Side-chain replacements in a minibinder against a bacterial nucleotide hydrolase

A loop tryptophan, followed directly by a run of acidic residues, marks the binding site on the target, a bacterial oxidized purine nucleoside triphosphate hydrolase. The binder is a 72-residue protein with three helices. All structures and binding effects described here are model predictions, and experiments might show otherwise.

Target sequence: MSRAARDTCLCFTLDAAGGRVLLIKKKRGMGAGKWNGPGGKLEPGESAAAAAGRETREETGVTPVAPRYAGLLEFRFAEGSACWDNLCRVYRADAHEGSLGPENDECAPGWVSVAEIPYDAMWEDDRSWLPLLLDGRPFHRVYRFGAGDALLGELIRDPVTHDGLPAAD

Starting binder sequence: SEEREERRKRLQNELRAMEYQERYGLGPDLDEETLKAMEVDFDNEEDLERFEKAYEKWKKQLEDFFDEEEDQ

The predicted pose of the binder on its target:
């Protein structure tokens, strides 16, 4: 039985001066110690841009201003996998409102210098596309998983603009 | 042995897939036992056995969570 893909988002908010990016450091559980962009699953009826704003505010206290679509990450699993395919829309904001909220039991938000982004402490694929986002270059990456959830590789696709990207399904 | 290497490769694939599902909040919250089992040392047989059990539990929980999502 094939599972429907789930729609998710990531949002990278840059400091107005452009020297720092808002990340969250996971404090416990899987990937404790790793840094990530704010994000998560879309709620029913929610646009990806709205989800990007909501997740950022919930996780960091910061509200991104006018986040813009930056790229697409697809995680595709073989038929029969327990895992759901994931269509992750990635956003960038160049302005924000509010200030960092307190850390919580799950994560600590922080402004990280773009020159010192800790790629070795992030998910492996981030180094493939996050630099493109920081340069304002759109991207589309597909990560395919085969039998037994073996990672088959990364496909680099032509960037999909917002006009060419289907709504959240 | 080839069997041991195949088991290790399978478990590594399973851990990676699980990590990508959880990175984006796709599925139910993990309990502390499962989270600890995911800190697996692939050279430690006890860790491998603990992870295998945790993965099967997680897979079942994910199937149940998927069924709940279909009701929305």
């Amino acid at each position: 039985m094939s599972r429907a893909a789930r729609d998710t988002c990531l949002c990278f908010t840059l400091d107005a001066a452009g020297g720092r990016v808002l990340l969250i450091k996971k404090k416990r559980g899987m990937g404790a110690g790793k840094w990530n962009g704010p994000g998560g699953k879309l709620e029913p009826g929610e646009s990806a841009a709205a989800a990007a704003g909501r997740e950022t505010r919930e996780e960091t206290g910061v509200t991104p201003v006018a986040p813009r679509y930056a790229g697409l990450l697809e995680f595709r699993f073989a038929e029969g996998s327990a895992c759901w395919d994931n269509l992750c829309r990635v956003y960038r904001a160049d302005a924000h409102e509010g200030s960092l909220g307190p850390e919580n039991d799950e994560c600590a938000p922080g402004w990280v210098s773009v020159a010192e982004i800790p790629y070795d402490a992030m998910w492996e694929d981030d180094r493939s596309w996050l630099p493109l986002l920081l340069d304002g270059r759109p991207f589309h990456r597909v990560y395919r998983f085969g039998a037994g959830d073996a990672l088959l590789g990364e496909l680099i696709r032509d960037p999909v603009t917002h006009d060419g990207l289907p709504a959240a399904d | 042995s080839e069997e041991r290497e195949e088991r290790r490769k399978r478990l590594q694939n399973e851990l990676r897939a699980m990590e990508y599902q959880e990175r984006y909040g796709l599925g139910p919250d993990l309990d502390e036992e499962t989270l600890k089992a995911m800190e697996v040392d692939f050279d430690n047989e006890e860790d491998l056995e603990r992870f295998e059990k945790a993965y099967e539990k997680w897979k079942k929980q994910l199937e149940d969570f998927f069924d709940e999502e279909e009701d929305q």

That tryptophan is the target's Trp123, and the acidic run is Glu124, Asp125 and Asp126. In the starting design, binder helix 1 lies against this region and neighboring strands, while helix 3 approaches a second target tryptophan, Trp84. Every replacement is in the binder, and each variant is built from and compared with the best design so far.

Once N13F+Y20F+Y24P is made, the predicted interaction with the target is severely undermined. No reliable pose emerges. All three positions are in helix 1, where Asn13 touches the target's Asp149 and Ala150, Tyr20 hydrogen bonds to its Asp125, and Tyr24 rests on its Thr8, Leu10, Phe75 and Cys88. Phenylalanine lacks the hydroxyl for that bond and proline can distort a helix, but their effects cannot be separated here.

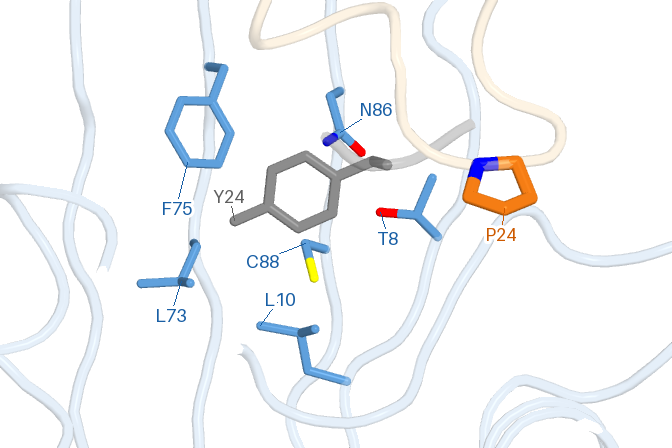
Y24P laid onto the earlier pose near target Thr8, Leu10, Phe75 and Cys88, with the old side chain gray, the new one orange and target residues blue. These views use one predicted model apiece and draw its polar contacts as dashes; only those that persist from model to model count as bonds in the text.

The K59R change seems to hurt predicted binding. Lys59 in helix 3 lies against the target's Ala82, and with arginine the complex cannot be placed confidently. The charge is unchanged, and this modest contact does not explain the result.

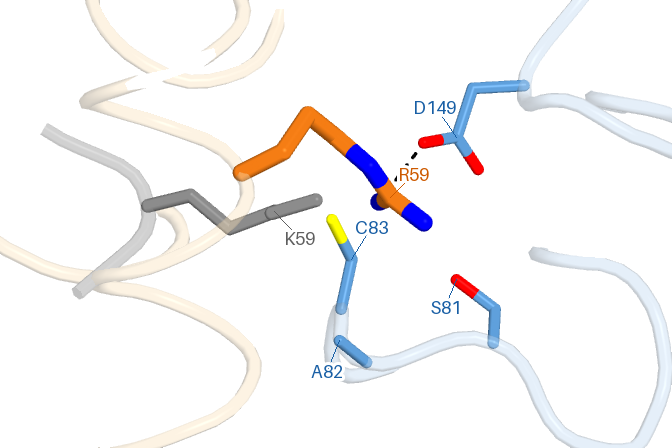
K59R beside target Ser81, Ala82 and Cys83.

Our model suggests that R23Q+L26F+Y55Q greatly hinders recognition of the target. The pose is uncertain. Arg23 in helix 1 normally forms salt bridges with the target's Asp125 and Asp126, hydrogen bonds to Asn36 and leans on Trp123. Leu26, in the following binder loop, fits against the target's Arg6, Thr8, Lys41 and Asn86, while Tyr55 only grazes its Asp149. Lost charge at 23 or added bulk at 26 could be responsible.

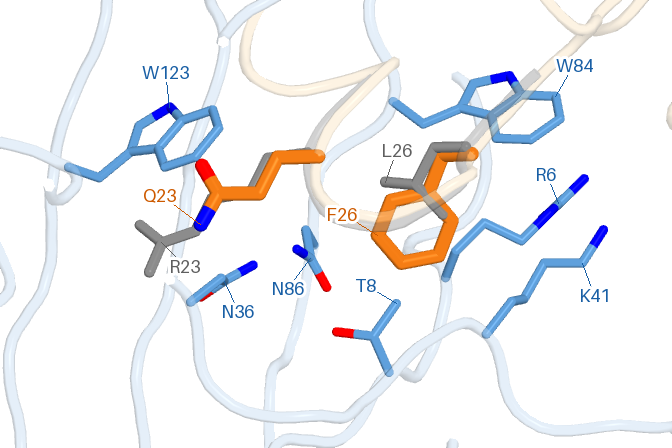
L26F and R23Q laid onto the earlier pose near target Arg6, Thr8, Asn36 and Trp123.

Variant R23W, assessed against the target, shows essentially no change in predicted affinity. The salt bridges and the hydrogen bond disappear, but the indole spreads across the target's Lys26, Lys34, Trp35, Asn36 and Trp123. This broader packing may compensate for the lost polar interactions. With no gain, Arg23 stays.

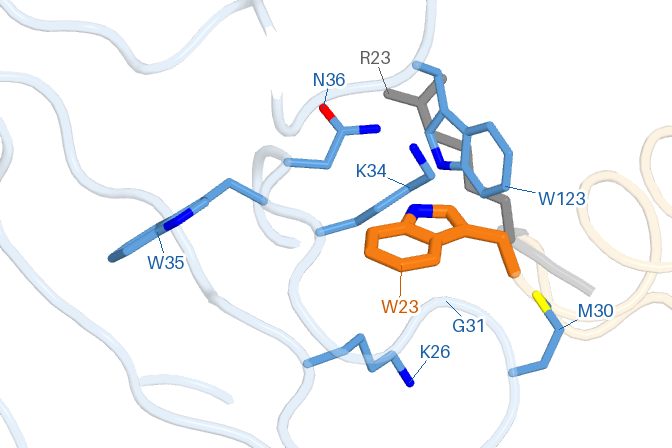
R23W among target Lys26, Lys34, Trp35, Asn36 and Trp123.

Once M18Q+L26K is made, the modelled interaction is much weaker. No dependable pose is found. Met18 in helix 1 only brushes the target's Met30, so suspicion falls on position 26, where lysine would bring positive charge close to the target's Arg6 and Lys41. Neither replacement is tested alone.

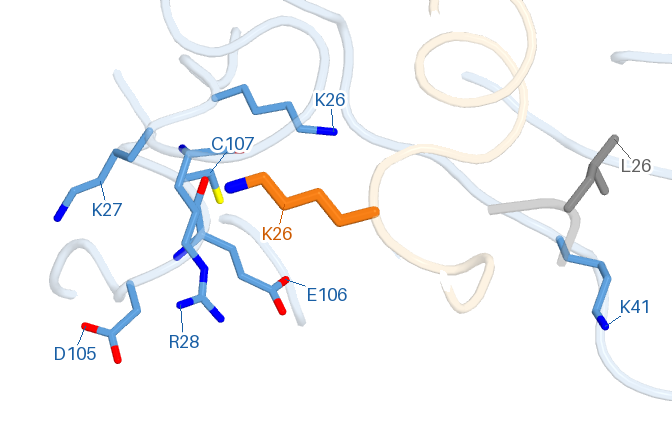
L26K laid onto the earlier pose near target Lys26, Arg28 and Lys41.

The N13T+E19I+R23V change seems to hurt predicted binding badly. Again the pose is unresolved. Valine cannot reach the target aspartates as Arg23 does, and isoleucine alters the residue that rests on the target's Met30. All three new residues also branch at the beta carbon, which may destabilize helix 1.

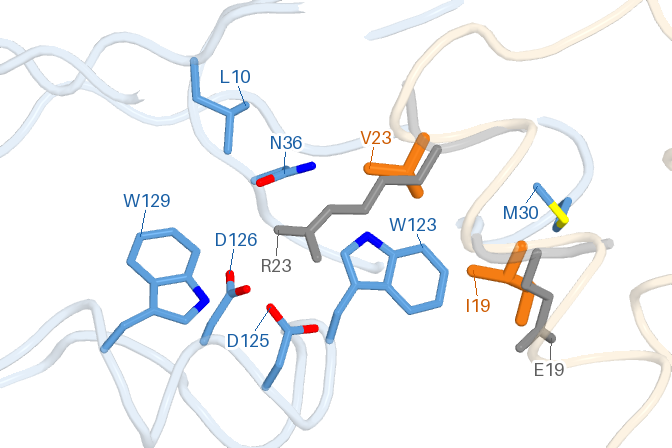
R23V and E19I near target Met30, Trp123, Asp125 and Asp126.

Our model suggests that A17S+M38F+E63Q enhances recognition of the target. In helix 1, Ser17 keeps alanine's contact with the target's Asp149, adds a hydrogen bond to it and touches Phe77. Phe38 in helix 2 covers the target's Met30 as methionine did, and position 63 in helix 3 makes no lasting contact before or after. The backbone of binder Glu19 also gains a hydrogen bond to Trp123. The serine hydroxyl is a plausible contributor, though its effect is not isolated. All three replacements are carried forward.

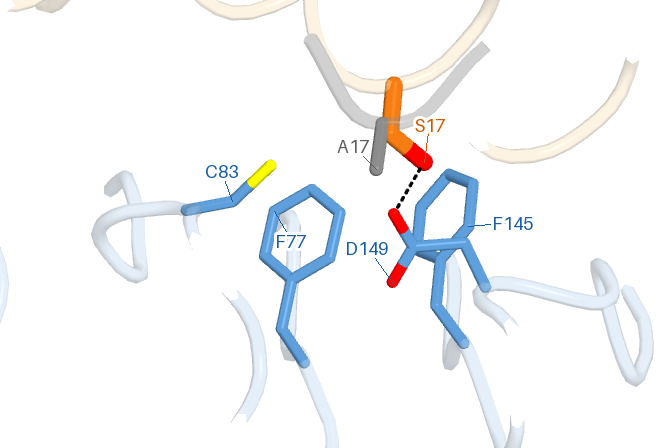
A17S beside target Phe77 and Asp149.

Variant R23N gives a loss in predicted affinity. Asparagine still hydrogen bonds to the target's Asn36 and touches Trp123, but the salt bridges to Asp125 and Asp126 are gone, as is the backbone bond from binder Glu19. Unlike tryptophan, this short side chain probably offers too little surface in exchange.

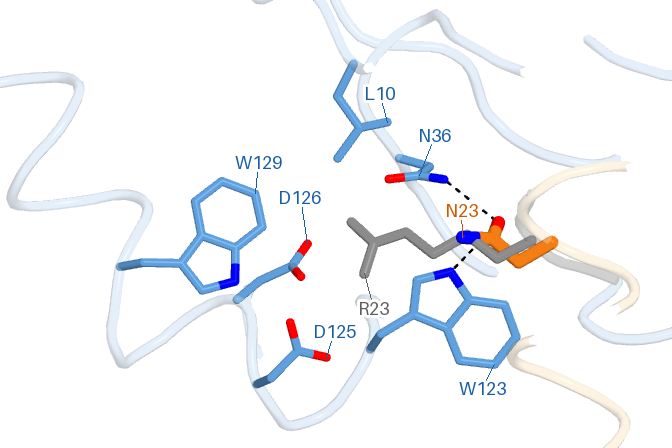
R23N near target Asn36, Trp123, Asp125 and Asp126.

Once R23H+L26I is made, the computed interaction is sharply undermined. No pose is trustworthy. Histidine is shorter than arginine and mostly neutral, so it is a poor partner for the target aspartates. Isoleucine changes the shape of a loop residue that now also touches the target's Trp84 and makes a backbone hydrogen bond to it. Either could matter.

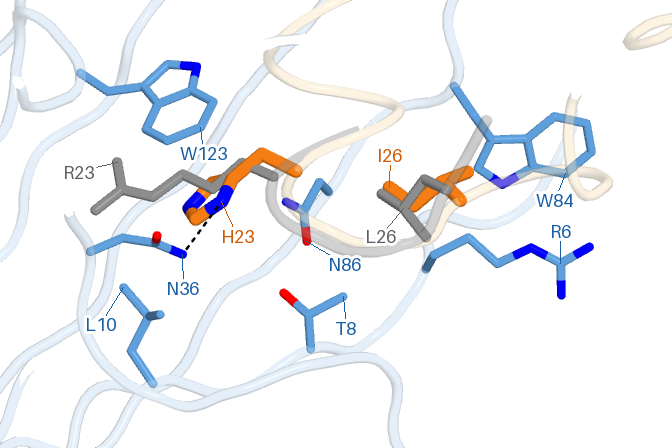
L26I and R23H near target Arg6, Asn36, Trp84 and Trp123.

The F65Q change seems to help predicted binding. Phe65 in helix 3 rests on the target's Trp84, whereas glutamine scarcely reaches it, and binder Gln63 gains a hydrogen bond to the target's Arg3. Removing the ring may let the helix settle more favorably, although the contacts alone do not establish this. Gln65 is retained.

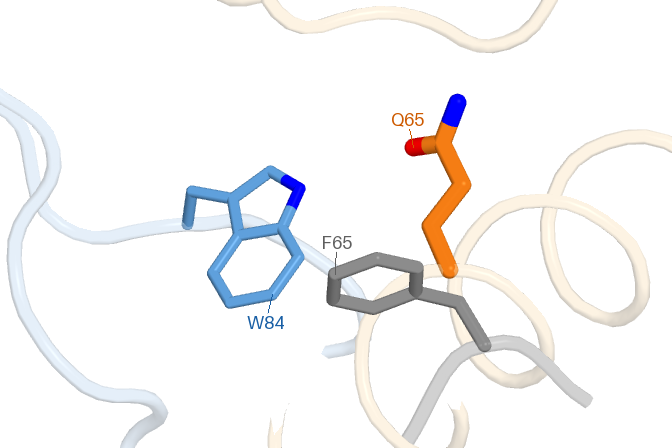
F65Q beside target Trp84, with the old binder laid onto the new pose.

Our model suggests that E14L+E69Y improves recognition of the target. Glu14 in helix 1 has no persistent partner, while leucine lies against the target's Asp149 and removes a negative charge near it. In helix 3, Tyr69 trades a salt bridge with the target's Arg6 for packing on Arg6 and Trp84, both of which suit an aromatic ring. Some contacts lapse, including a backbone hydrogen bond between binder Tyr24 and target Lys41. The pair is kept, with the credit undivided.

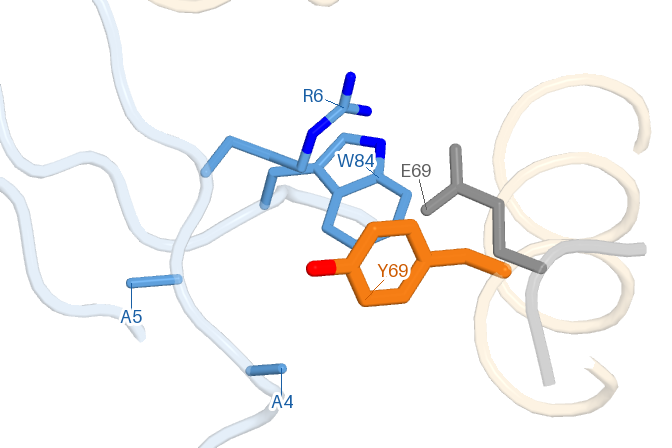
E69Y beside target Arg6 and Trp84.

Variant Y24E shows a large loss in predicted affinity. Tyrosine fills the patch formed by the target's Thr8, Leu10, Phe75 and Cys88, but glutamate holds no stable contact. The binder shifts, and its Glu19 loses the target's Met30 and Lys34 while its Tyr20 leaves Phe145. This mostly nonpolar patch apparently needs a ring's surface and accommodates charge poorly.

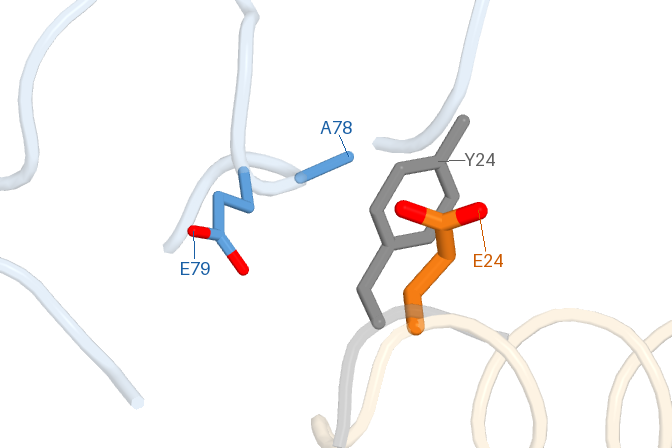
Y24E with target Ala78 and Glu79, the old binder laid onto the new pose.

Once Q65F is made, the predicted interaction is weakened. The restored phenylalanine only skims the target's Arg6, Lys41 and Trp84, and the return of the backbone bond between binder Tyr24 and target Lys41 does not offset the loss. Glutamine is thus preferred in two backgrounds, for reasons the contacts leave unclear.

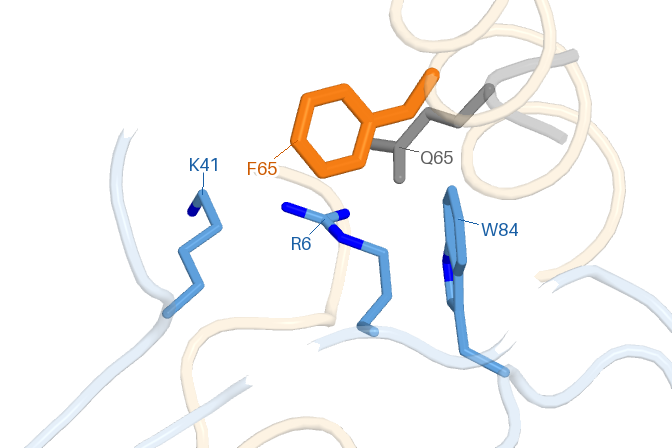
Q65F near target Arg6, Lys41 and Trp84.

The Q21L+R23T change seems to be very damaging to modelled binding. Gln21 in helix 1 touches the target's Cys83 and Trp84 and hydrogen bonds to the Trp84 backbone, whereas leucine lies against Phe77 and Phe145. Thr23 bonds to the target's Trp123 but loses Asn36 and both aspartates. The pose moves, and binder Leu14 and Ser17 leave the target's Asp149. The original polar links may hold the helix in register.

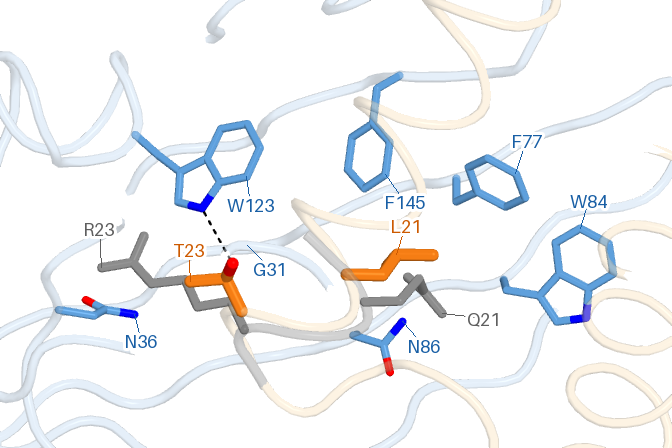
R23T and Q21L near target Asn36, Phe77, Trp84 and Trp123.

Our model suggests that L26D+L35V+Y69L hinders recognition of the target. Asp26 forms a salt bridge with the target's Arg6 but gives up leucine's wide packing, and Leu69 keeps the target's Trp84 while losing Arg6. In helix 2, Val35 exchanges a faint contact with the target's Met30 for packing on Gly29. Binder Tyr24 also loses the target's Phe75. The new charge pair evidently does not repay the combined losses.

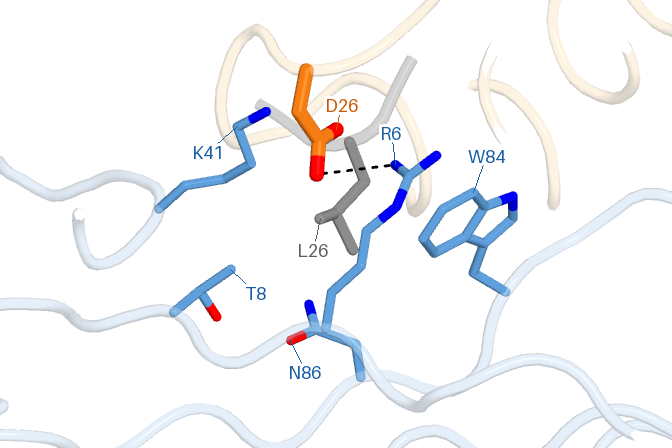
L26D among target Arg6, Thr8, Lys41, Trp84 and Asn86.

Variant E19D+R23M shows a steep loss in predicted affinity. Glu19 lies along the target's Met30 and Gly31, pairs with Lys34 and makes a backbone bond to Trp123, but the shorter aspartate only touches Trp123. Met23 still packs on the target's Asn36 and Trp123, without arginine's polar bonds. Both positions therefore lose their salt bridges.

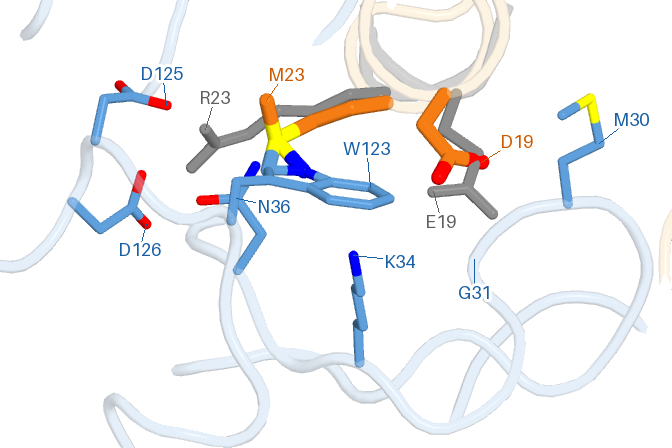
R23M and E19D near target Met30, Lys34, Trp123 and Asp125.

Once N13S+Q21F is made, the computed interaction is greatly weakened. Ser13 exchanges contact with the target's Ala150 for a hydrogen bond to the Gly148 backbone. Phe21 packs on the target's Phe77 and Trp84 but cannot keep glutamine's bond to the Trp84 backbone, and binder Ser17 loses its bond to Asp149. As with leucine, a nonpolar residue at 21 accompanies displaced contacts along the helix, though neither is tested alone.

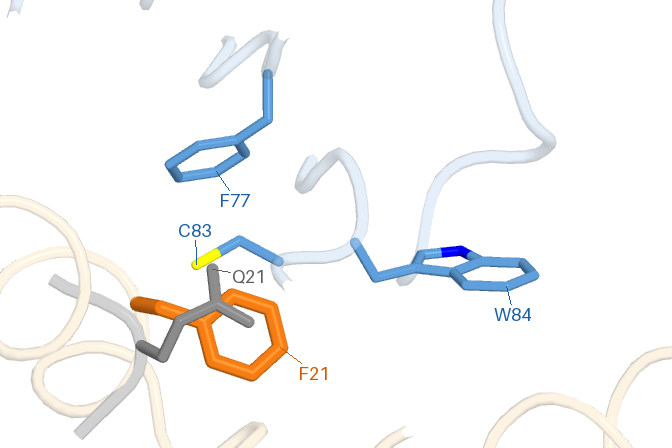
Q21F beside target Phe77, Cys83 and Trp84.

The R23M change seems to hurt predicted binding severely. Methionine preserves packing on the target's Asn36 and Trp123 but loses the hydrogen bond and salt bridges, and binder Glu19 loses its backbone bond. This replacement alone could account for the earlier drop with E19D+R23M. Methionine apparently supplies neither arginine's polar bonds nor tryptophan's breadth.

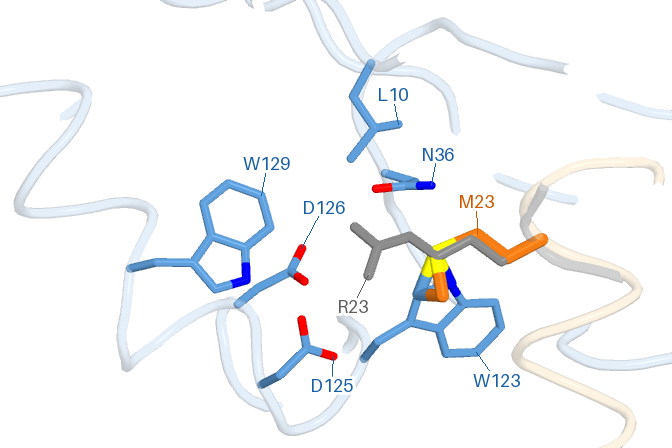
R23M near target Asn36, Trp123, Asp125 and Asp126.

The best design overall carries E14L+A17S+M38F+E63Q+F65Q+E69Y. It is predicted to bind far better than the starting design, with a confidently modelled interface.

Final binder sequence: SEEREERRKRLQNLLRSMEYQERYGLGPDLDEETLKAFEVDFDNEEDLERFEKAYEKWKKQLQDQFDEYEDQ

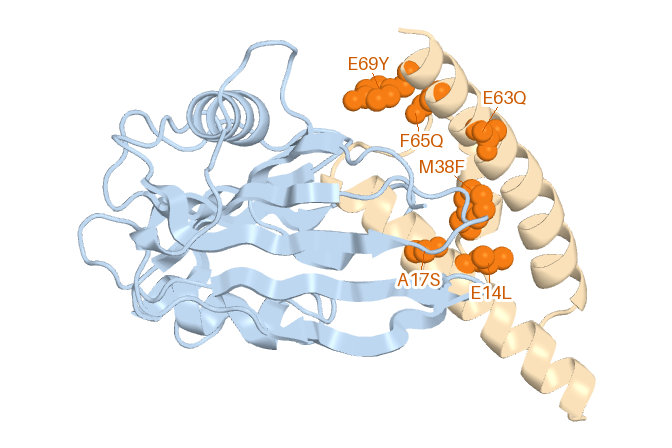
The final complex, with the target pale blue, the binder pale orange and side chains that differ from the start shown as orange spheres.

The predictions favor a binder anchored by the end of helix 1. Position 24 calls for a ring such as tyrosine over the target's Leu10 and Phe75. Position 23 is best served by arginine reaching the target's Asp125 and Asp126, although tryptophan performs comparably in the starting background. The best design also keeps Glu19 paired with the target's Lys34, Tyr20 bonded to Asp125, Gln21 bonded to the Trp84 backbone and Leu26 packed beside Arg6 and Lys41. Support for these four is less direct, since they change only in combinations.

Around this core, the predictions favor glutamine over phenylalanine at 65. Leu14 and Ser17 against the target's Asp149, Phe38 on Met30, Gln63 near Arg3 and Tyr69 on Arg6 and Trp84 are favored as members of groups. The replacements most clearly to avoid are glutamate at 24, methionine or asparagine at 23, and arginine at 59.